Scientist: Which surface of the target does this minibinder cover?

Colleague: The target is a bacterial thioesterase superfamily protein. The 63-residue binder lies across a helical face of aromatic and charged side chains, extending to nearby strands and a loop. The structures and every effect on binding are computational predictions, not measurements.

Scientist: Here is the target sequence: MIEWDLPNVHHLQVVVPKQAIDVMGHVNNTEYLRFMEQIAWHHTQALGLGWDKYQQLNRGMVARRTEVDYLAPAFEGESLLVGTWIVENDERISITRRYQIIRESDGLTLLRGRTRWVCVALDSGKPRRMPPEFLSGYQLTARED

And here is the starting binder: GLTETEKKILKELVKILKENPGASAREILKKGVKWMNKNFGDDWTLFELIRMYVIAKEVVRAQ

Here is the predicted structure of the unmutated complex.
Amino acid sequence: MIEWDLPNVHHLQVVVPKQAIDVMGHVNNTEYLRFMEQIAWHHTQALGLGWDKYQQLNRGMVARRTEVDYLAPAFEGESLLVGTWIVENDERISITRRYQIIRESDGLTLLRGRTRWVCVALDSGKPRRMPPEFLSGYQLTARED
Amino acid sequence: GLTETEKKILKELVKILKENPGASAREILKKGVKWMNKNFGDDWTLFELIRMYVIAKEVVRAQ
Repeated sequence: MIEWDLPNVHHLQVVVPKQAIDVMGHVNNTEYLRFMEQIAWHHTQALGLGWDKYQQLNRGMVARRTEVDYLAPAFEGESLLVGTWIVENDERISITRRYQIIRESDGLTLLRGRTRWVCVALDSGKPRRMPPEFLSGYQLTARED
Repeated sequence: GLTETEKKILKELVKILKENPGASAREILKKGVKWMNKNFGDDWTLFELIRMYVIAKEVVRAQ
């Protein structure tokens, strides 16, 4: 049984590829960060905020701080459900995402994560207010209890 | 450790930076997006490209 921590998760299935595996046969911790990056980007595009918007507005979102609990290992060939929510939007420069990665075969949560994303000007990399398009596009998908 | 994909992205971004001295980050990233679409289709993220761009810029700066 698949139990997400919050309603309205945006998620994808990822089959653990060979390149994600370290010498011990488990998913490398840095590869979990790649899965989180993938779901964040996929969700961002689904919200209508892809490269065309980033380059037109000269704005992008960059990860400023990531917190991760690595709860259990995953192995090559396993099917993982990688999920994300937008749980905070400060309506100025940042949003916060939560993440949960679940092994499909047994419903075990392998990882919980949290990333604060900050809006920057692409040309300078410096923090800048989210344009109206980001404010309206990065709406909360779930509230934390 | 960089993955094989990340090594390919880094190599290309270094090339683009060297071929376009003085170009803005947005101009370099625009060329990068074109290359990523050609080489990986939809199987990449803009966050990945931006992360690799930051590394590429440091590689070019290092003397």

What is the expected outcome of F47L relative to the start?

Colleague: Binding likely improves. In the binder's third helix, F47 rests against target E37, A40, W41, Y54 and W117. Leucine keeps E37 and W117 and reaches target V62, while binder R51 moves clear of the like-charged target R34. The smaller hydrophobic side chain may let the helix settle more comfortably. This variant becomes the running best.

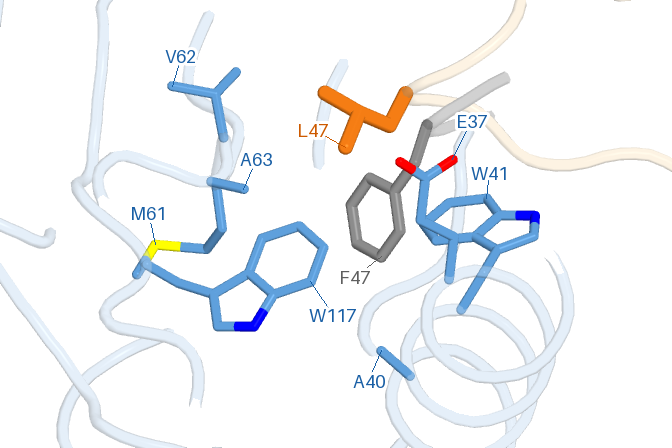
F47L is shown near target E37, V62 and W117, with the old side chain gray, the new one orange and target residues blue. These views use one predicted model apiece and draw its polar contacts as dashes; the text follows the consensus of the predictions, so the two can differ.

Scientist: Suppose we swap in R26Q, L47Y and R51K. Is that an upgrade?

Colleague: No, a large predicted downgrade, with no reliable placement on the target. In the running best, R26 in the second helix forms a salt bridge with target D123 and hydrogen bonds to N58 and the Q55 backbone. Binder R51 pairs with target E37. Glutamine removes a charge, lysine shortens the reach and tyrosine adds bulk, so any of them could contribute.

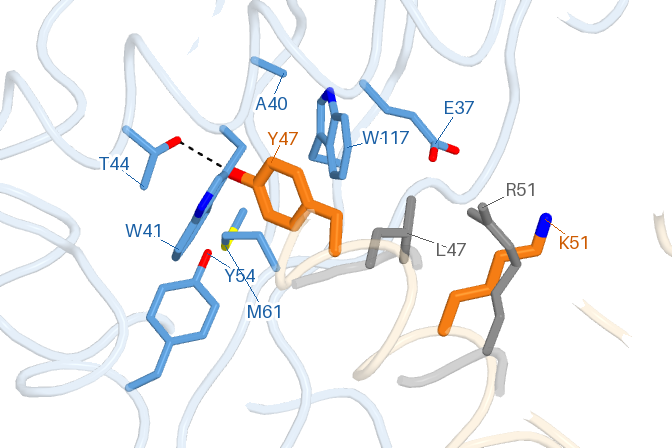
L47Y and R51K are shown with target E37, W41 and W117.

Scientist: Should R26Y, K30L and W44L go into affinity maturation?

Colleague: No, they are predicted to undermine binding badly, and the binder's position becomes uncertain. Binder K30 only grazes target W51, as the binder's loop residue W44 does target W41. Losing the polar contacts of R26 is a plausible cause, though this variant doesn't isolate it.

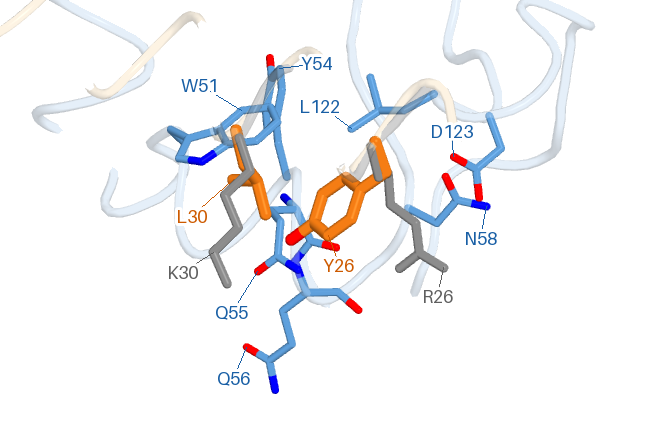
R26Y and K30L are overlaid on the earlier pose beside target W51, Q55 and D123.

Scientist: If the binder carries V33E and W35Y, does binding get stronger?

Colleague: No, it is expected to weaken greatly, with no dependable bound arrangement. Both sit in the second helix, where V33 lies against target W51 and W35 makes no lasting target contact. A charge beside that target ring may be costly, or replacing W35 may disturb the binder itself.

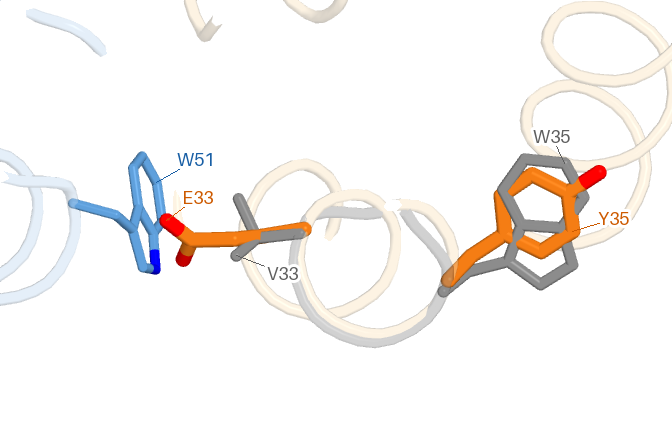
V33E and W35Y are overlaid on the earlier pose with target W51.

Scientist: How do R26Y and L47F compare with the running best?

Colleague: Binding is likely much impaired, and no clear pose emerges. Restoring F47 makes this the starting binder with only R26Y changed. Since the start has a defined interface, I infer that tyrosine is a poor replacement for the arginine that pairs with target D123.

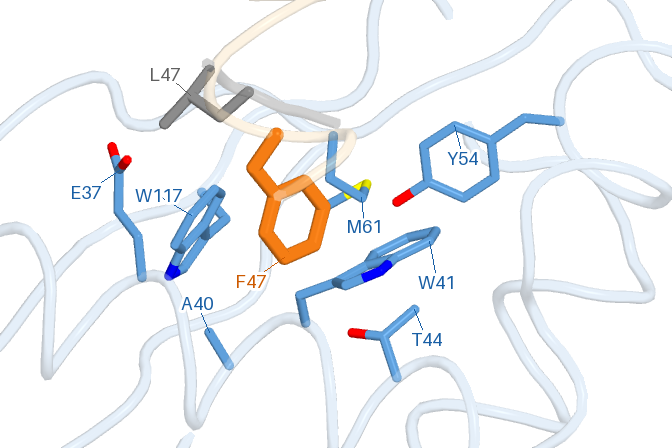
L47F is shown among target W41, Y54 and W117.

Scientist: Would swapping in E6L, R26K and R51H be an upgrade?

Colleague: No, a steep downgrade in predicted binding, with the docking unresolved. Each original residue forms a salt bridge: E6, in the first helix, with target R34, R26 with target D123, and R51 with target E37. Leucine is neutral and histidine mostly so, while lysine keeps the charge but lacks arginine's broad hydrogen-bonding group. Several pairings may suffer together.

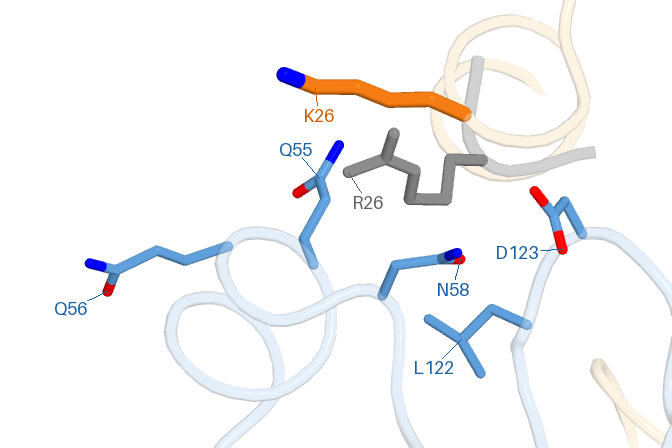
R26K is shown near target Q55, N58 and D123.

Scientist: Do R26K, V33E and L47F belong in the maturation round?

Colleague: No, they seem to undermine modelled binding severely, leaving no trustworthy pose. They alter the partner of target D123, put a charge by target W51 and undo the favorable leucine near target W117. Their effects can't be separated here.

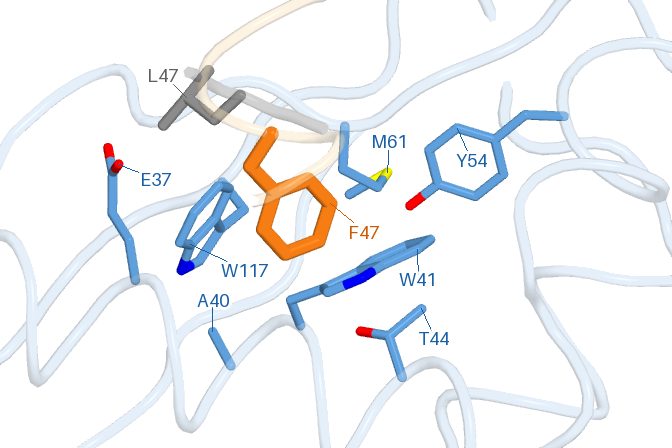
L47F is shown with target E37, A40 and W117.

Scientist: With V33E alone, would binding get stronger?

Colleague: No, it is predicted to weaken sharply. This substitution is enough to leave the binder without a settled position. Valine gives target W51 a small nonpolar neighbor, and in this background glutamate may lose its surrounding water without adequate compensation.

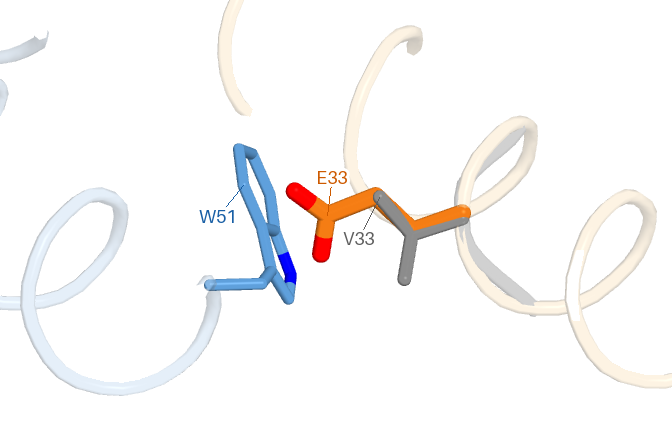
V33E is overlaid on the earlier pose next to target W51.

Scientist: What is expected from R26E with L29R?

Colleague: Binding is likely far poorer, with no convincing placement. R26E reverses the charge facing target D123, and L29R puts a charge where the second helix meets target W51. Repulsion and a lost hydrophobic contact are both reasonable explanations.

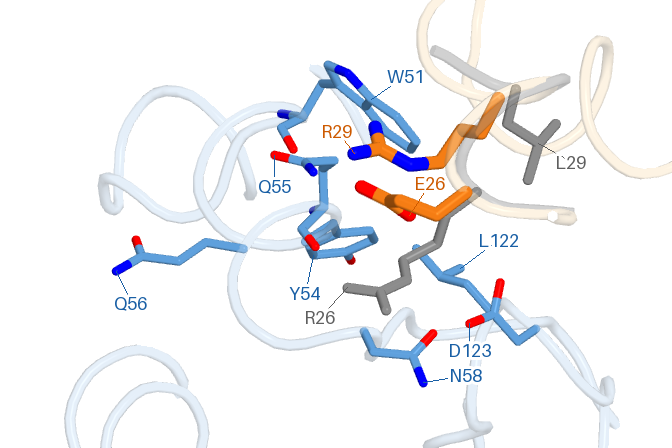
R26E and L29R are overlaid on the earlier pose near target W51 and D123.

Scientist: Suppose we swap in E48L. Is that an upgrade?

Colleague: No, a large computed downgrade. Neither glutamate nor leucine at this third-helix position contacts the target consistently, so the contacts don't explain it. The running best still carries only F47L.

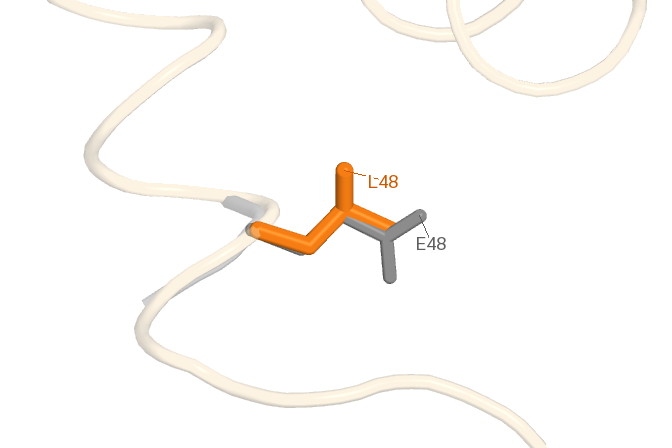
E48L is shown with no target residue close enough to draw.

Scientist: Should L29F, V33E and L46P go into maturation?

Colleague: Yes, together they are predicted to boost binding. Binder F29 keeps target W51 and adds L122, while E33 both lies against W51 and hydrogen bonds to it. P46, at the start of the third helix where proline is often tolerated, keeps target W41 and W51 but gives up Y54.

The pose shifts too. Binder L47 gains target A40 and W41, the backbone of binder D43 bonds to target R34, and R26 loses its salt bridge with target D123. Since V33E fares poorly alone, its companions may create a geometry where glutamate can accept a hydrogen bond from the tryptophan's ring NH. All three substitutions enter the running best.

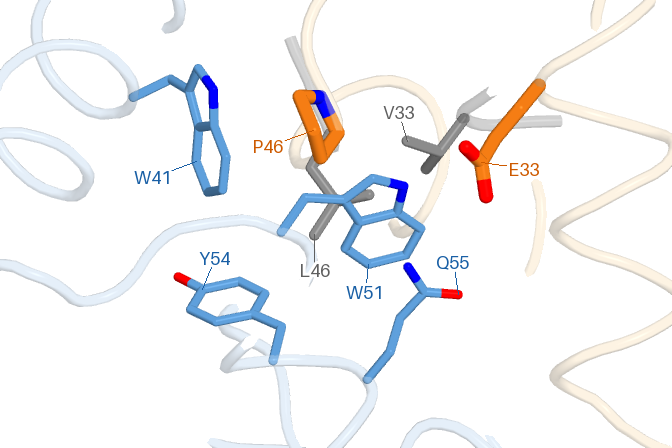
L46P and V33E are shown with target W41, W51 and Y54.

Scientist: If that binder carries E48L and K57L, does binding strengthen?

Colleague: Yes, it is expected to, and both are carried forward. In the shifted pose, binder E48 forms a salt bridge with target R34 but sits near the like-charged E37. Leucine gives up both interactions and just brushes E37. Further along the third helix, K57 rests on target S124, whereas L57 only skims S124 and G125.

Binder R61 gains a hydrogen bond to the S124 backbone, while binder D43 and Y53 lose hydrogen bonds to target R34 and D123, respectively. Relief of repulsion may help, but E48L alone is unfavorable in the earlier pose, so the difference could lie in the new background or in K57L.

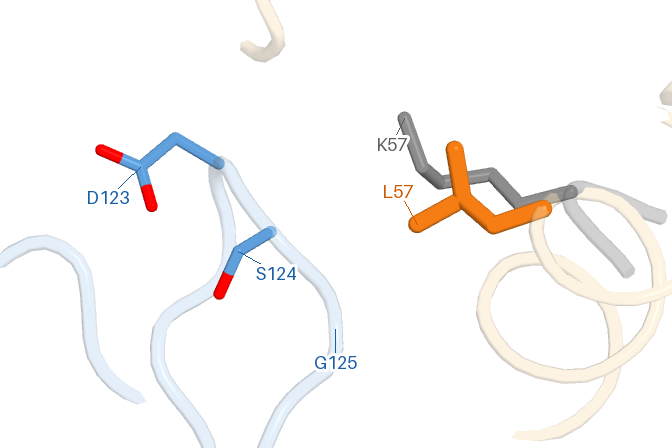
K57L is shown beside target D123, S124 and G125.

Scientist: How do L48K, L49F and L57E fare against the running best?

Colleague: Binding is likely much impaired, and the pose becomes unreliable. These third-helix leucines make only glancing contacts: L48 with target E37, L49 with W51, and L57 with S124 and G125. Such light contacts explain little, although new charges or extra bulk might upset the fit.

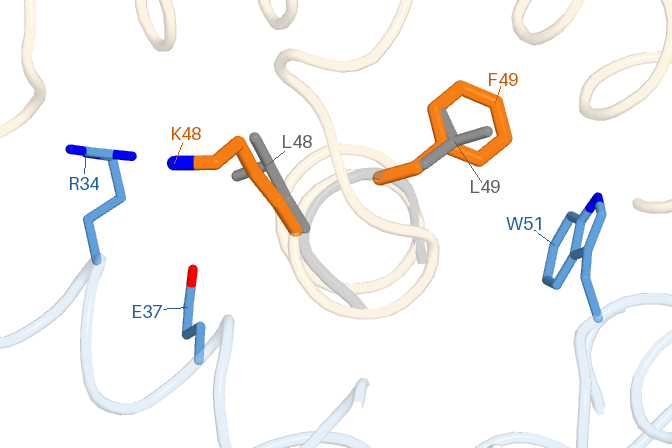
L48K and L49F are shown with target R34, E37 and W51.

Scientist: Would I55L be an upgrade?

Colleague: No, more of a wash in the predictions. Neither side chain at this third-helix position stays in touch with the target, and the two are chemically similar. The running best keeps I55.

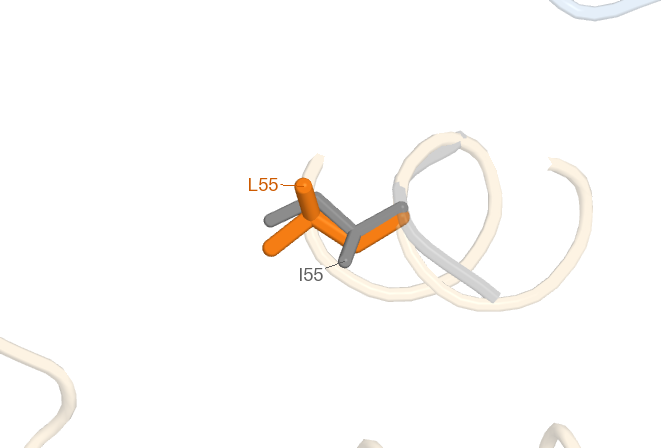
I55L is shown with no target residue within drawing range.

Scientist: Should L47I go into maturation?

Colleague: No, it is predicted to undermine binding. Isoleucine keeps target E37, A40, W41 and W117 but loses M61, and binder V54 loses target G125. Branching nearer the backbone may fit this spot less well. Leucine is also preferred to phenylalanine, which suggests that shape matters as well as hydrophobicity.

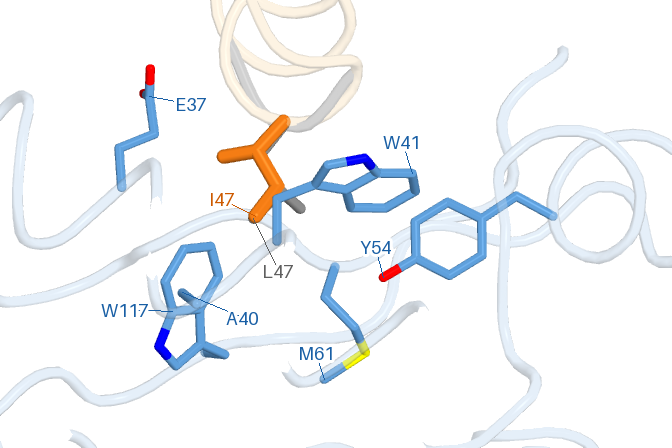
L47I is shown among target W41, M61 and W117.

Scientist: With R26A, F29N and R61M, would binding get stronger?

Colleague: No, computed binding weakens greatly. Alanine loses the hydrogen bond from R26 to the target's Q55 backbone, and methionine loses the one from R61 to its S124 backbone. Asparagine only grazes target W51, where F29 covers W51 and L122. Binder L57 gains contact with S124, apparently too little to compensate, and no single substitution can be blamed.

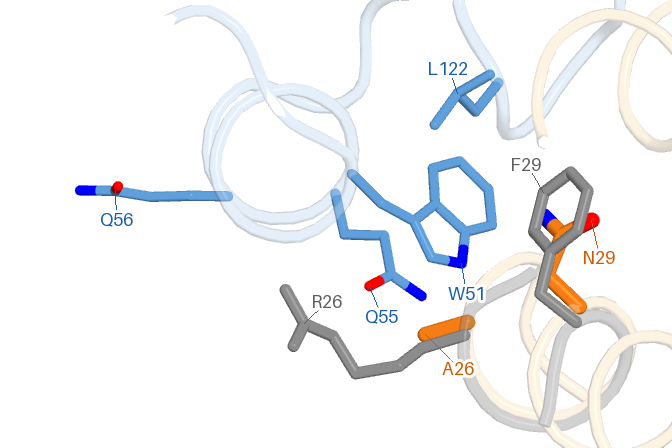
F29N and R26A are shown near target W51, Q55 and L122.

Scientist: What is the expected outcome of V59I?

Colleague: Binding is likely comparable to the running best. Neither residue, late in the third helix, makes a persistent target contact, so the extra carbon probably has nothing to engage. V59 stays.

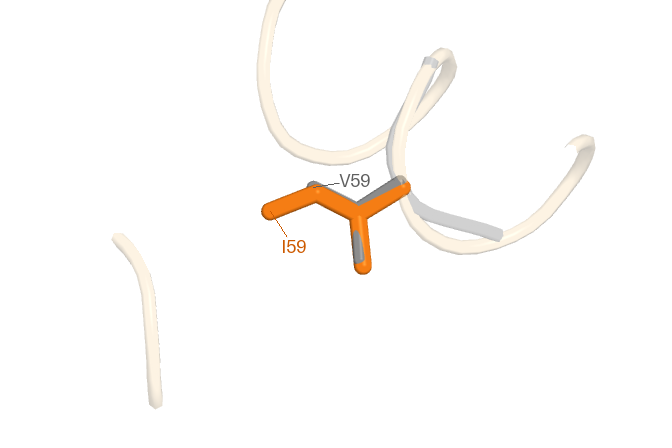
V59I is shown with no target residue near enough to include.

Scientist: Which design is best overall?

Colleague: The one carrying L29F, V33E, L46P, F47L, E48L and K57L. Its predicted binding is far better than the start's, and its interface is modelled with confidence.

Its sequence is: GLTETEKKILKELVKILKENPGASAREIFKKGEKWMNKNFGDDWTPLLLIRMYVIALEVVRAQ

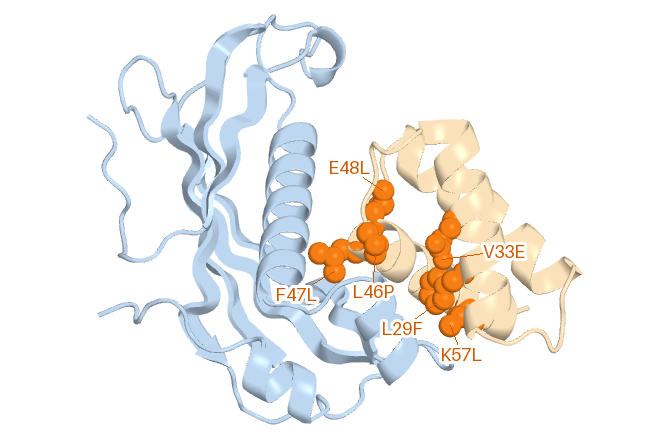
The whole final complex is shown with the target pale blue, the binder pale orange and side chains that differ from the start as orange spheres.

Scientist: So what does this target want from a binder?

Colleague: The predictions favor a closely fitted hydrophobic center. Binder position 47 suits leucine, against target A40, W41, M61 and W117. Binder F29, P46 and I50 gather around target W51, with F29 and I50 also reaching L122. Glutamate at 33 adds a hydrogen bond to W51, but is favored only in variants that also carry F29 and P46.

Around that center, the favored design offers polar partners. Binder R51 and T45 engage target E37, D43 pairs with target R34, and R26, Y53 and R61 hydrogen bond to the target backbone. Leucines at 48 and 57 are favored as a pair in the shifted pose.

The predictions argue against phenylalanine or isoleucine at 47, and against V33E or E48L alone in the earlier pose. Every variant replacing R26 also fares poorly, though each differs from its running best elsewhere too. Conservative substitutions away from the interface, at 55 and 59, offer no expected gain.